Substitutions in a nanobody against a DUF3501 protein

The target is a DUF3501 domain-containing protein from Pseudomonadota.

Target sequence: MPKDRRSITRDDIMDLADYELIRKDKRQESILAKKYSRLAIGPHAMITFESWDSMWLQIQEMLRIEKGGDEQLADELAAYNPMVPNGSELTATLMFEIENPERRDAFLRTIGGVESHIFLTIGNVRIAARPEQDVERTSASGKASAVHFLHFAMDDAALAAWHDAGNVAMVQITHPAYGHAALIGPETRNYLTRACL

Starting nanobody, numbered sequentially along the chain: QVQLVESGGGLVQAGGSLRLSCAASGRTDSIYSMAWFRRAPGKEREFVAAIRWISGSTYYTDSVKGRFTISRDHAKNTVSLQMNSLRPEDTAVYYCAAISWLGYSDEELVSWGQGTRVTVSA

A model of the two together, with the target as the first chain:
Amino acid sequence: MPKDRRSITRDDIMDLADYELIRKDKRQESILAKKYSRLAIGPHAMITFESWDSMWLQIQEMLRIEKGGDEQLADELAAYNPMVPNGSELTATLMFEIENPERRDAFLRTIGGVESHIFLTIGNVRIAARPEQDVERTSASGKASAVHFLHFAMDDAALAAWHDAGNVAMVQITHPAYGHAALIGPETRNYLTRACL
Amino acid sequence: QVQLVESGGGLVQAGGSLRLSCAASGRTDSIYSMAWFRRAPGKEREFVAAIRWISGSTYYTDSVKGRFTISRDHAKNTVSLQMNSLRPEDTAVYYCAAISWLGYSDEELVSWGQGTRVTVSA
């Protein structure tokens, strides 16, 4: 990943008029990228790996919606830059998707602490997800959040394991009430190498 | 999709208070942010306040800072706007909005309520 694609700066942000001209194309690119950036982990969890491009698009869309100018821009950059991969990590949004509100609430109450049970495994290397610090994860009542913002930090050994195509890569959730894994296939792995590492 | 129903609008004298409420239903697990917008007569819709649904961080347009407070109630899936020290220039139709996380939906990110009218008399 290029060094200048490890954070989003003021200079990377288009003014609203220019963004409107390319918005349709950028939204379509995001949809196409999701074919490779998303994994289902069991029946209720979806993980989406984030990138410079996905965080940039989120910022541009929030500015377009709220039109808060330079003050909003500063806040958006501070909020989303932590989720831009730094070249030695994968970042992701994990969502628990249950449409019925009562069933969703009941489920989330069974998986309290799930944020400490999420792993990226690459061959024999196991990387625990680190939750984003400014986001509530499990409430005082023991109910897990439906949305989690995660970092999978990769030291030199993890990066070496990732680049070895002979190693199986997967994301695992190992909570007693929700145990599932999803393989990271070669197309997703190639995409993540290009977009995030 | 998310459905939104506003309530609490009305007529109030300058200096008075109103509390707007917005109930969300449907795919509320997709919500990243809940917001209030307003449209004054003859003007375009403008942002008023937002709350990030998970983190609870709040944002306000300058003209309402210190007077308006946005809050959420996860149990009821509602967002509220407490409007104090109201001025005639706060007169507008107020719209609730739900903004979905981009990674969740390929469709339109913003769901709008029908609006509730607030009139502030001198």

Every structure and effect on binding here is a computed estimate, and none has been measured.

Problem: The binder's Trp101, in CDR3, rests against target Tyr80, Met95 and Phe149. Is predicted binding preserved, improved or reduced following Trp101 to Leu?

Solution: Preserved. Leucine keeps only the Met95 contact, so the large ring seems dispensable at this stage. With no gain, Trp101 stays.

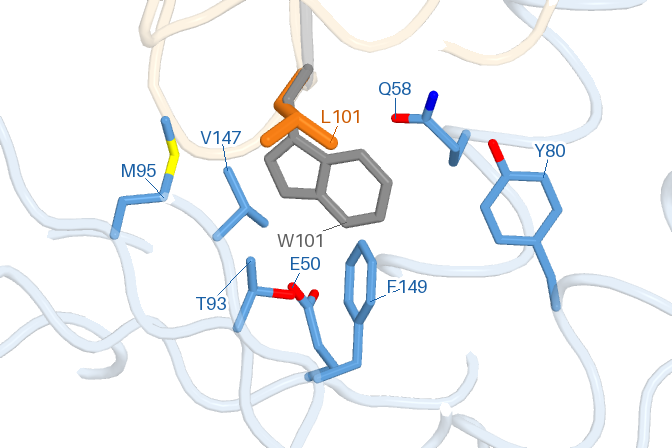
Trp101 to Leu, with the old side chain gray, the new one orange, and target residues including Tyr80, Met95 and Phe149 blue. Throughout, dashed lines are the polar contacts of just the one model drawn; the text counts only contacts that most of the models share.

Problem: Asp106 in CDR3 forms a salt bridge with target Lys34, touches Ile31 and makes a backbone hydrogen bond to target Arg27. Does the Asp106 to Phe variant retain less predicted affinity than the starting design?

Solution: No, it retains about the same, and Asp106 stays. Phenylalanine only grazes target Arg27, but a new hydrogen bond from binder Ser105 to target Arg38 may compensate.

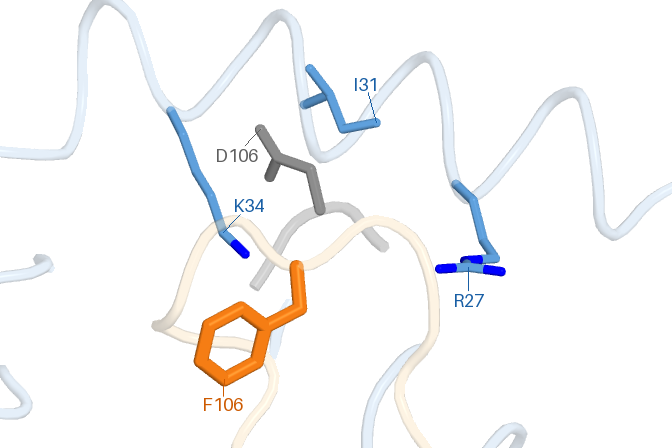
Asp106 to Phe, with target Arg27, Ile31 and Lys34.

Problem: Thr28 in CDR1 hydrogen-bonds to target Arg104. Should the Thr28 to Trp variant be expected to bind worse than the starting design?

Solution: No, about the same, so Thr28 remains. Tryptophan lies against Arg104, apparently an even trade for the hydrogen bond.

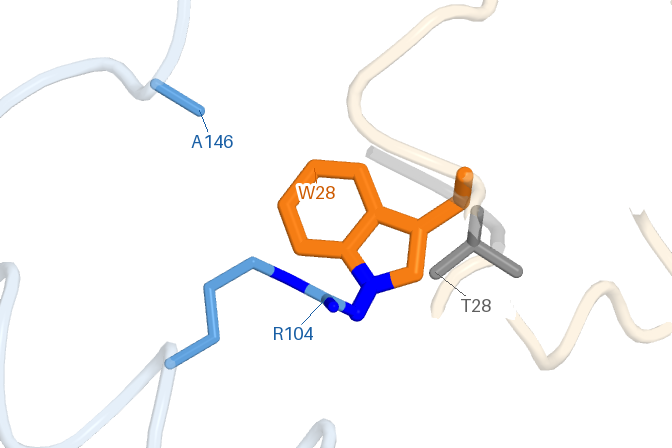
Thr28 to Trp, with target Arg104 and Ala146.

Problem: Asp29 in CDR1 forms a salt bridge with target Arg104. Could Asp29 to Asn boost predicted affinity?

Solution: Yes, it likely does, and Asn29 is carried forward. It gives up the salt bridge, hydrogen-bonds to the backbone of target Phe96 and touches Ala146, while binder Asp106 pairs with target Arg38. Removing a negative charge near target Glu97 may also help.

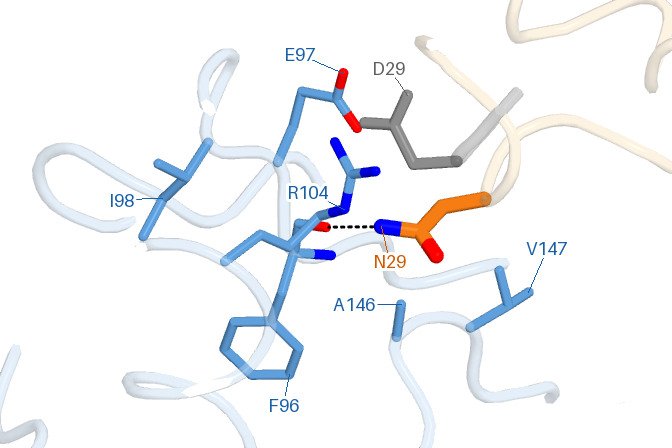
Asp29 to Asn, with target Phe96, Glu97, Arg104 and Ala146.

Problem: The binder's Asn29 now contacts target Phe96 and Ala146. Which better describes the Asn29 to Phe variant: a stronger predicted binder than the best design so far, or a weaker one?

Solution: A stronger one, and Phe29 is adopted. Its ring lies along the target loop of Glu97, Ile98 and Glu99, and binder Tyr104 gains a hydrogen bond to the backbone of target Thr48. Broad packing probably outweighs the lost polar contact.

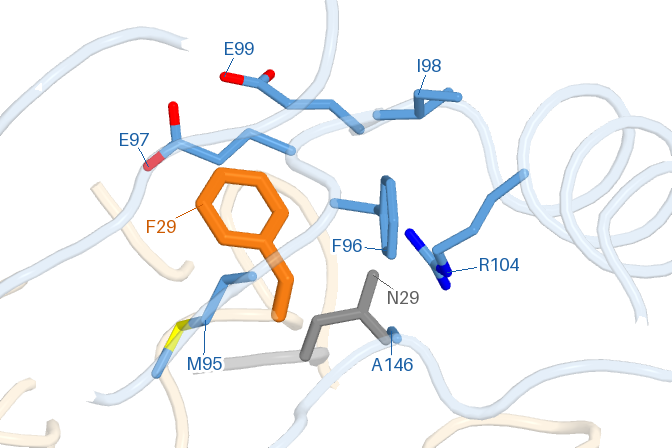
Asn29 to Phe, with target Glu97, Ile98 and Glu99.

Problem: Leu109 in CDR3 leans on target Glu61. Would Leu109 to Glu hurt the binder's modelled grip?

Solution: Yes, it would weaken it greatly, so Leu109 stays. Glutamate forms a salt bridge with target Arg27 but sits close to Glu61, where repulsion plausibly costs more than the bridge returns.

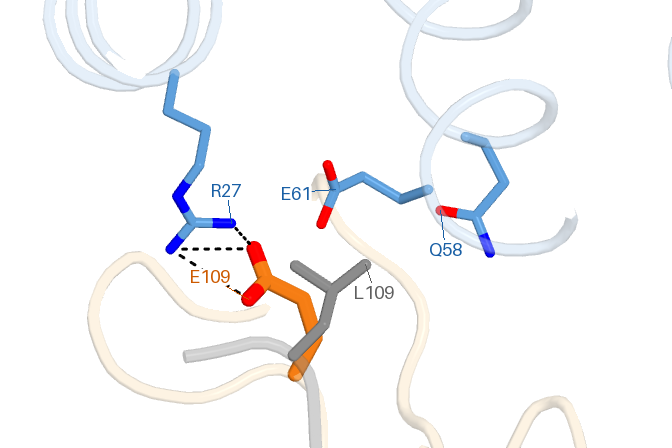
Leu109 to Glu, with target Arg27, Gln58 and Glu61.

Problem: The binder's Phe29 covers target Glu97, Ile98 and Glu99. Is predicted binding preserved, improved or reduced following Phe29 to Trp?

Solution: Preserved, and Phe29 stays. Tryptophan keeps those contacts, reaches target Met95 and hydrogen-bonds to Glu97, yet the smaller aromatic ring appears sufficient.

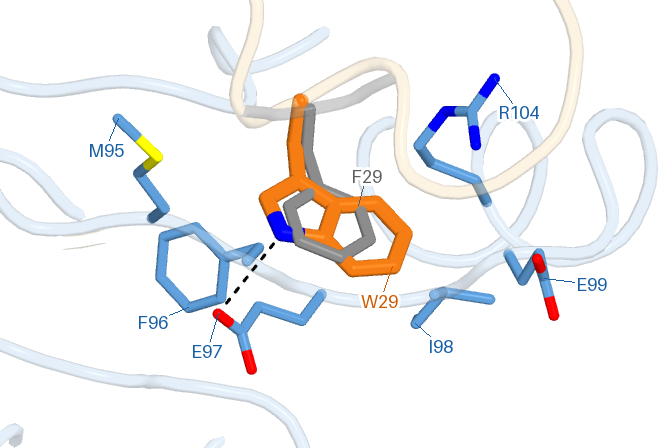
Phe29 to Trp, with target Met95, Glu97, Ile98 and Glu99.

Problem: Ser33 in CDR1 only brushes target Met62 and Glu66. Does the Ser33 to Thr variant retain less predicted affinity than the best design so far?

Solution: No, about the same. Threonine meets both residues just as lightly, suggesting that an extra methyl group fits but adds little. Ser33 remains.

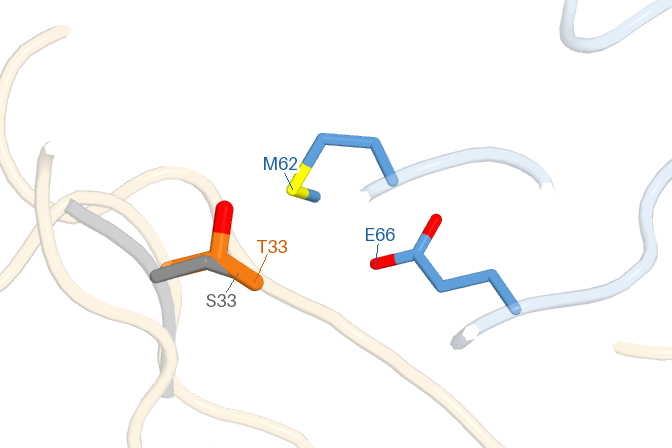
Ser33 to Thr, with target Met62 and Glu66.

Problem: Arg52 in CDR2 forms salt bridges with target Glu66 and Glu76. Should the Arg52 to Trp variant bind worse than the best design so far?

Solution: Yes, it is predicted to bind worse, and Arg52 stays. Tryptophan touches target Asp75 and Glu76, but both bridges vanish and binder Tyr59 loses its contact with Asp75. This acidic patch probably favors a positive charge.

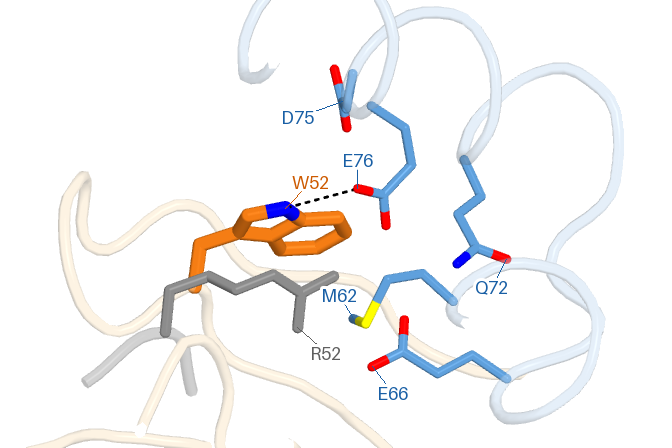
Arg52 to Trp, with target Glu66, Asp75 and Glu76.

Problem: Tyr32 in CDR1 contacts target Met62 and Tyr80, hydrogen-bonding to the latter. Could Tyr32 to Val boost predicted affinity?

Solution: Yes, it likely does, and Val32 is carried forward. Valine keeps only Met62, but binder Ser33 now hydrogen-bonds to target Glu66, binder Arg52 reaches Met62, and binder Phe29 trades target Ile98 for Met95. The smaller side chain may let its neighbors settle more favorably.

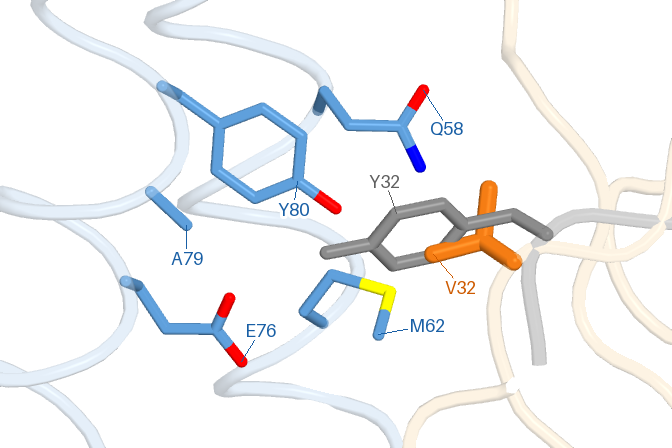
Tyr32 to Val, with target Met62 and Tyr80.

Problem: Tyr104 in CDR3 lies across target strand residues Met46, Thr48, Thr93 and Met95, hydrogen-bonding to the first three. Is the Tyr104 to Ile variant a stronger predicted binder than the best design so far, or a weaker one?

Solution: A weaker one, so Tyr104 stays. Isoleucine keeps Met95 and makes a backbone hydrogen bond to target Arg38, but losing tyrosine's reach and hydroxyl group probably matters more.

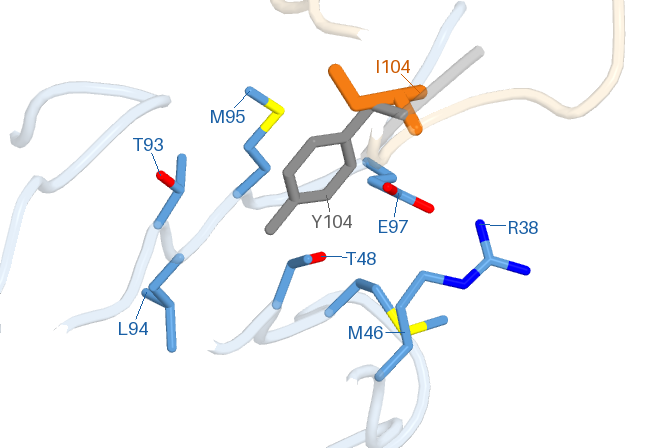
Tyr104 to Ile, with target Arg38, Met46, Thr48, Thr93 and Met95.

Problem: The binder's Tyr104 thus still bonds to target Met46, Thr48 and Thr93. Would Tyr104 to Leu hurt the modelled grip?

Solution: Yes, severely, and it is set aside. Leucine touches only target Met95, and binder Ser100 and Gly103 lose their backbone hydrogen bonds to the target. Hydrophobic bulk alone seems unable to replace the polar network.

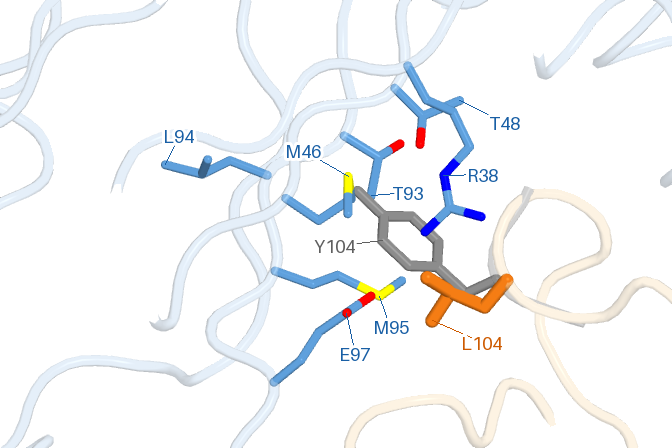
Tyr104 to Leu, with target Met46, Thr48, Thr93 and Met95.

Problem: The binder's Leu109 rests on target Glu61. Is predicted binding preserved, improved or reduced following Leu109 to Phe?

Solution: Reduced, so Leu109 stays. The ring adds contact with target Ile65, but hydrogen bonds from binder Ser100 to target Gln58 and from binder Tyr104 to target Thr93 disappear. The extra bulk may shift CDR3.

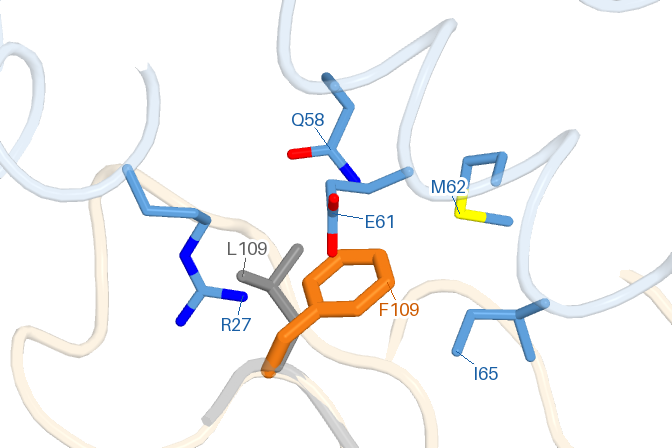
Leu109 to Phe, with target Gln58, Glu61 and Ile65.

Problem: Leu102 in CDR3 nestles against target Ser54 and Leu57, while its backbone hydrogen-bonds to Lys34 and Gln58. Does the Leu102 to Gln variant retain less predicted affinity than the best design so far?

Solution: Yes, far less, and Leu102 remains. Glutamine keeps both bonds and adds one to the backbone of Ser54, but binder Ser100, Gly103 and Tyr104 each lose one. A polar side chain here may unsettle the loop.

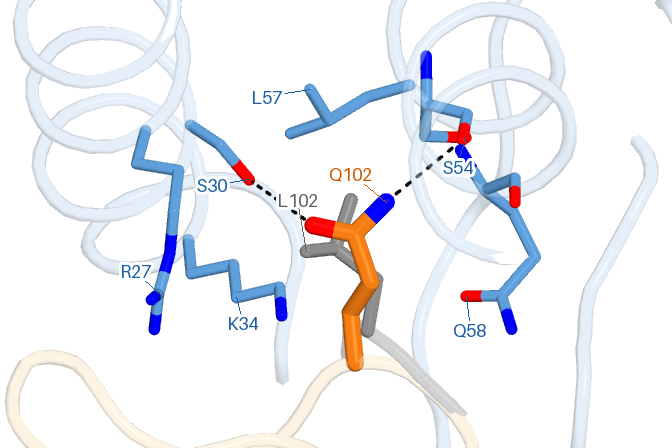
Leu102 to Gln, with target Lys34, Ser54, Leu57 and Gln58.

Problem: The binder's Ser33 now hydrogen-bonds to target Glu66. Should the Ser33 to Met variant be expected to bind worse than the best design so far?

Solution: Yes, much worse, so Ser33 stays. Methionine presses on target Met62 and Glu66 without that bond, and binder Arg52 loses its salt bridge to Glu66. The long side chain probably crowds the site.

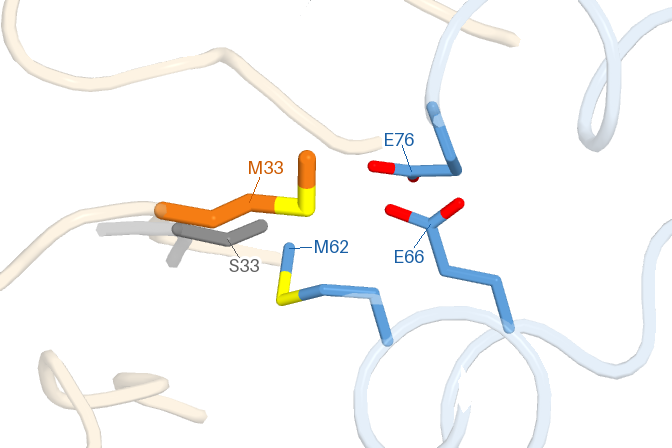
Ser33 to Met, with target Met62, Glu66 and Glu76.

Problem: The binder's Leu102 holds target Ser54 and Leu57 by packing, and Lys34 and Gln58 through its backbone. Could Leu102 to Pro boost predicted affinity?

Solution: No, it likely reduces it sharply, and Leu102 stays. The packing against Ser54 and Leu57 is gone, as is the hydrogen bond to Gln58, presumably because proline has no backbone amide hydrogen. Binder Tyr104 also loses hydrogen bonds to target Thr48 and Thr93.

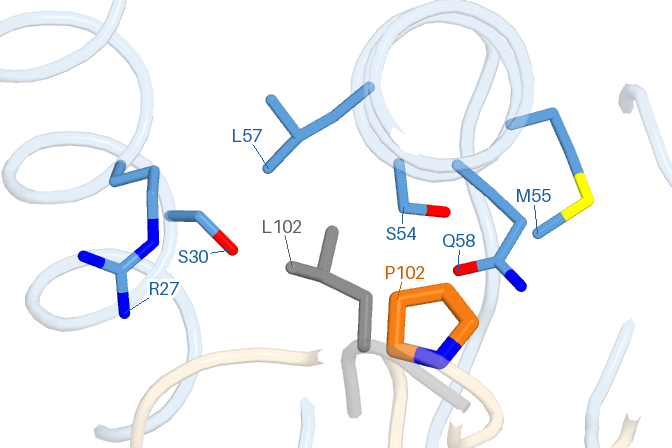
Leu102 to Pro, with target Ser54, Leu57 and Gln58.

Problem: The binder's Phe29 now lies against target Met95 and Glu97. Is the Phe29 to Ile variant a stronger predicted binder than the best design so far, or a weaker one?

Solution: A weaker one, so Phe29 remains. Isoleucine keeps both contacts and adds target Arg104 and Ala146, which does not explain the decline. Binder Ser100 and Tyr104 lose hydrogen bonds, so a flat ring may seat the whole binder better.

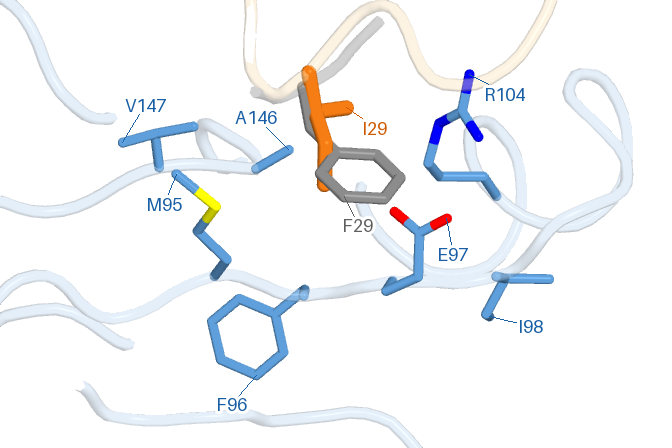
Phe29 to Ile, with target Met95, Glu97, Arg104 and Ala146.

Problem: The binder's Leu109 still touches target Glu61. Would Leu109 to Arg hurt the modelled grip?

Solution: Yes, greatly, and Leu109 stays. Arginine ends up near the like charge of target Arg27, and binder Ser100 and Tyr104 lose contacts. With target Arg27 and Glu61 both nearby, either charge seems to meet repulsion.

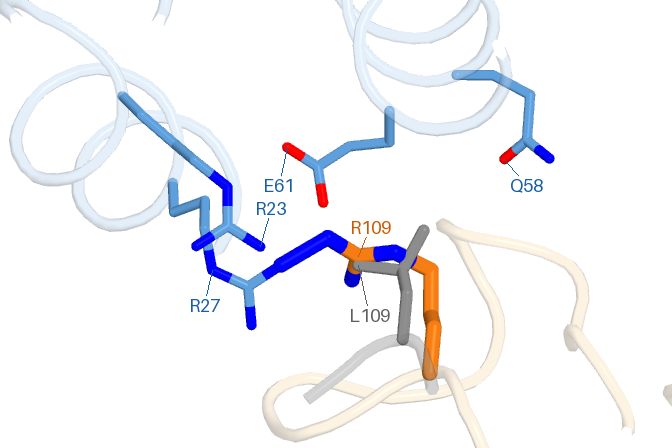
Leu109 to Arg, with target Arg23, Arg27 and Glu61.

The best design overall carries Asp29 to Phe, reached by way of Asn, and Tyr32 to Val. It is predicted to bind far better than the start, with a confidently modelled interface.

Final sequence: QVQLVESGGGLVQAGGSLRLSCAASGRTFSIVSMAWFRRAPGKEREFVAAIRWISGSTYYTDSVKGRFTISRDHAKNTVSLQMNSLRPEDTAVYYCAAISWLGYSDEELVSWGQGTRVTVSA

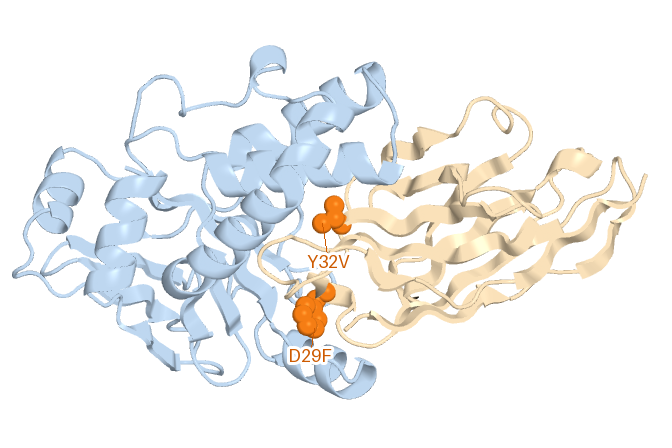
The final complex, with the target pale blue, the binder pale orange, and the changed side chains Phe29 and Val32 as orange spheres.

Against this target, the predictions favor an aromatic residue at binder position 29, beside target Met95 and Glu97, and compact valine over tyrosine at 32. They favor a small residue at 33 and arginine at 52 to engage target Glu66 and Glu76. In CDR3, they favor leucine at 102 against the target helix, tyrosine at 104 for hydrogen bonds to the strands, and uncharged, moderately sized leucine at 109. Binder positions 28, 101 and 106 each tolerate the one substitution tried in the starting design.

The predictions disfavor aspartate or isoleucine at 29, a long side chain at 33, tryptophan at 52, glutamine or proline at 102, aliphatic residues at 104, and either charge or extra bulk at 109. Added local contacts seem worth little when the binder's existing hydrogen bonds and salt bridges are lost in exchange.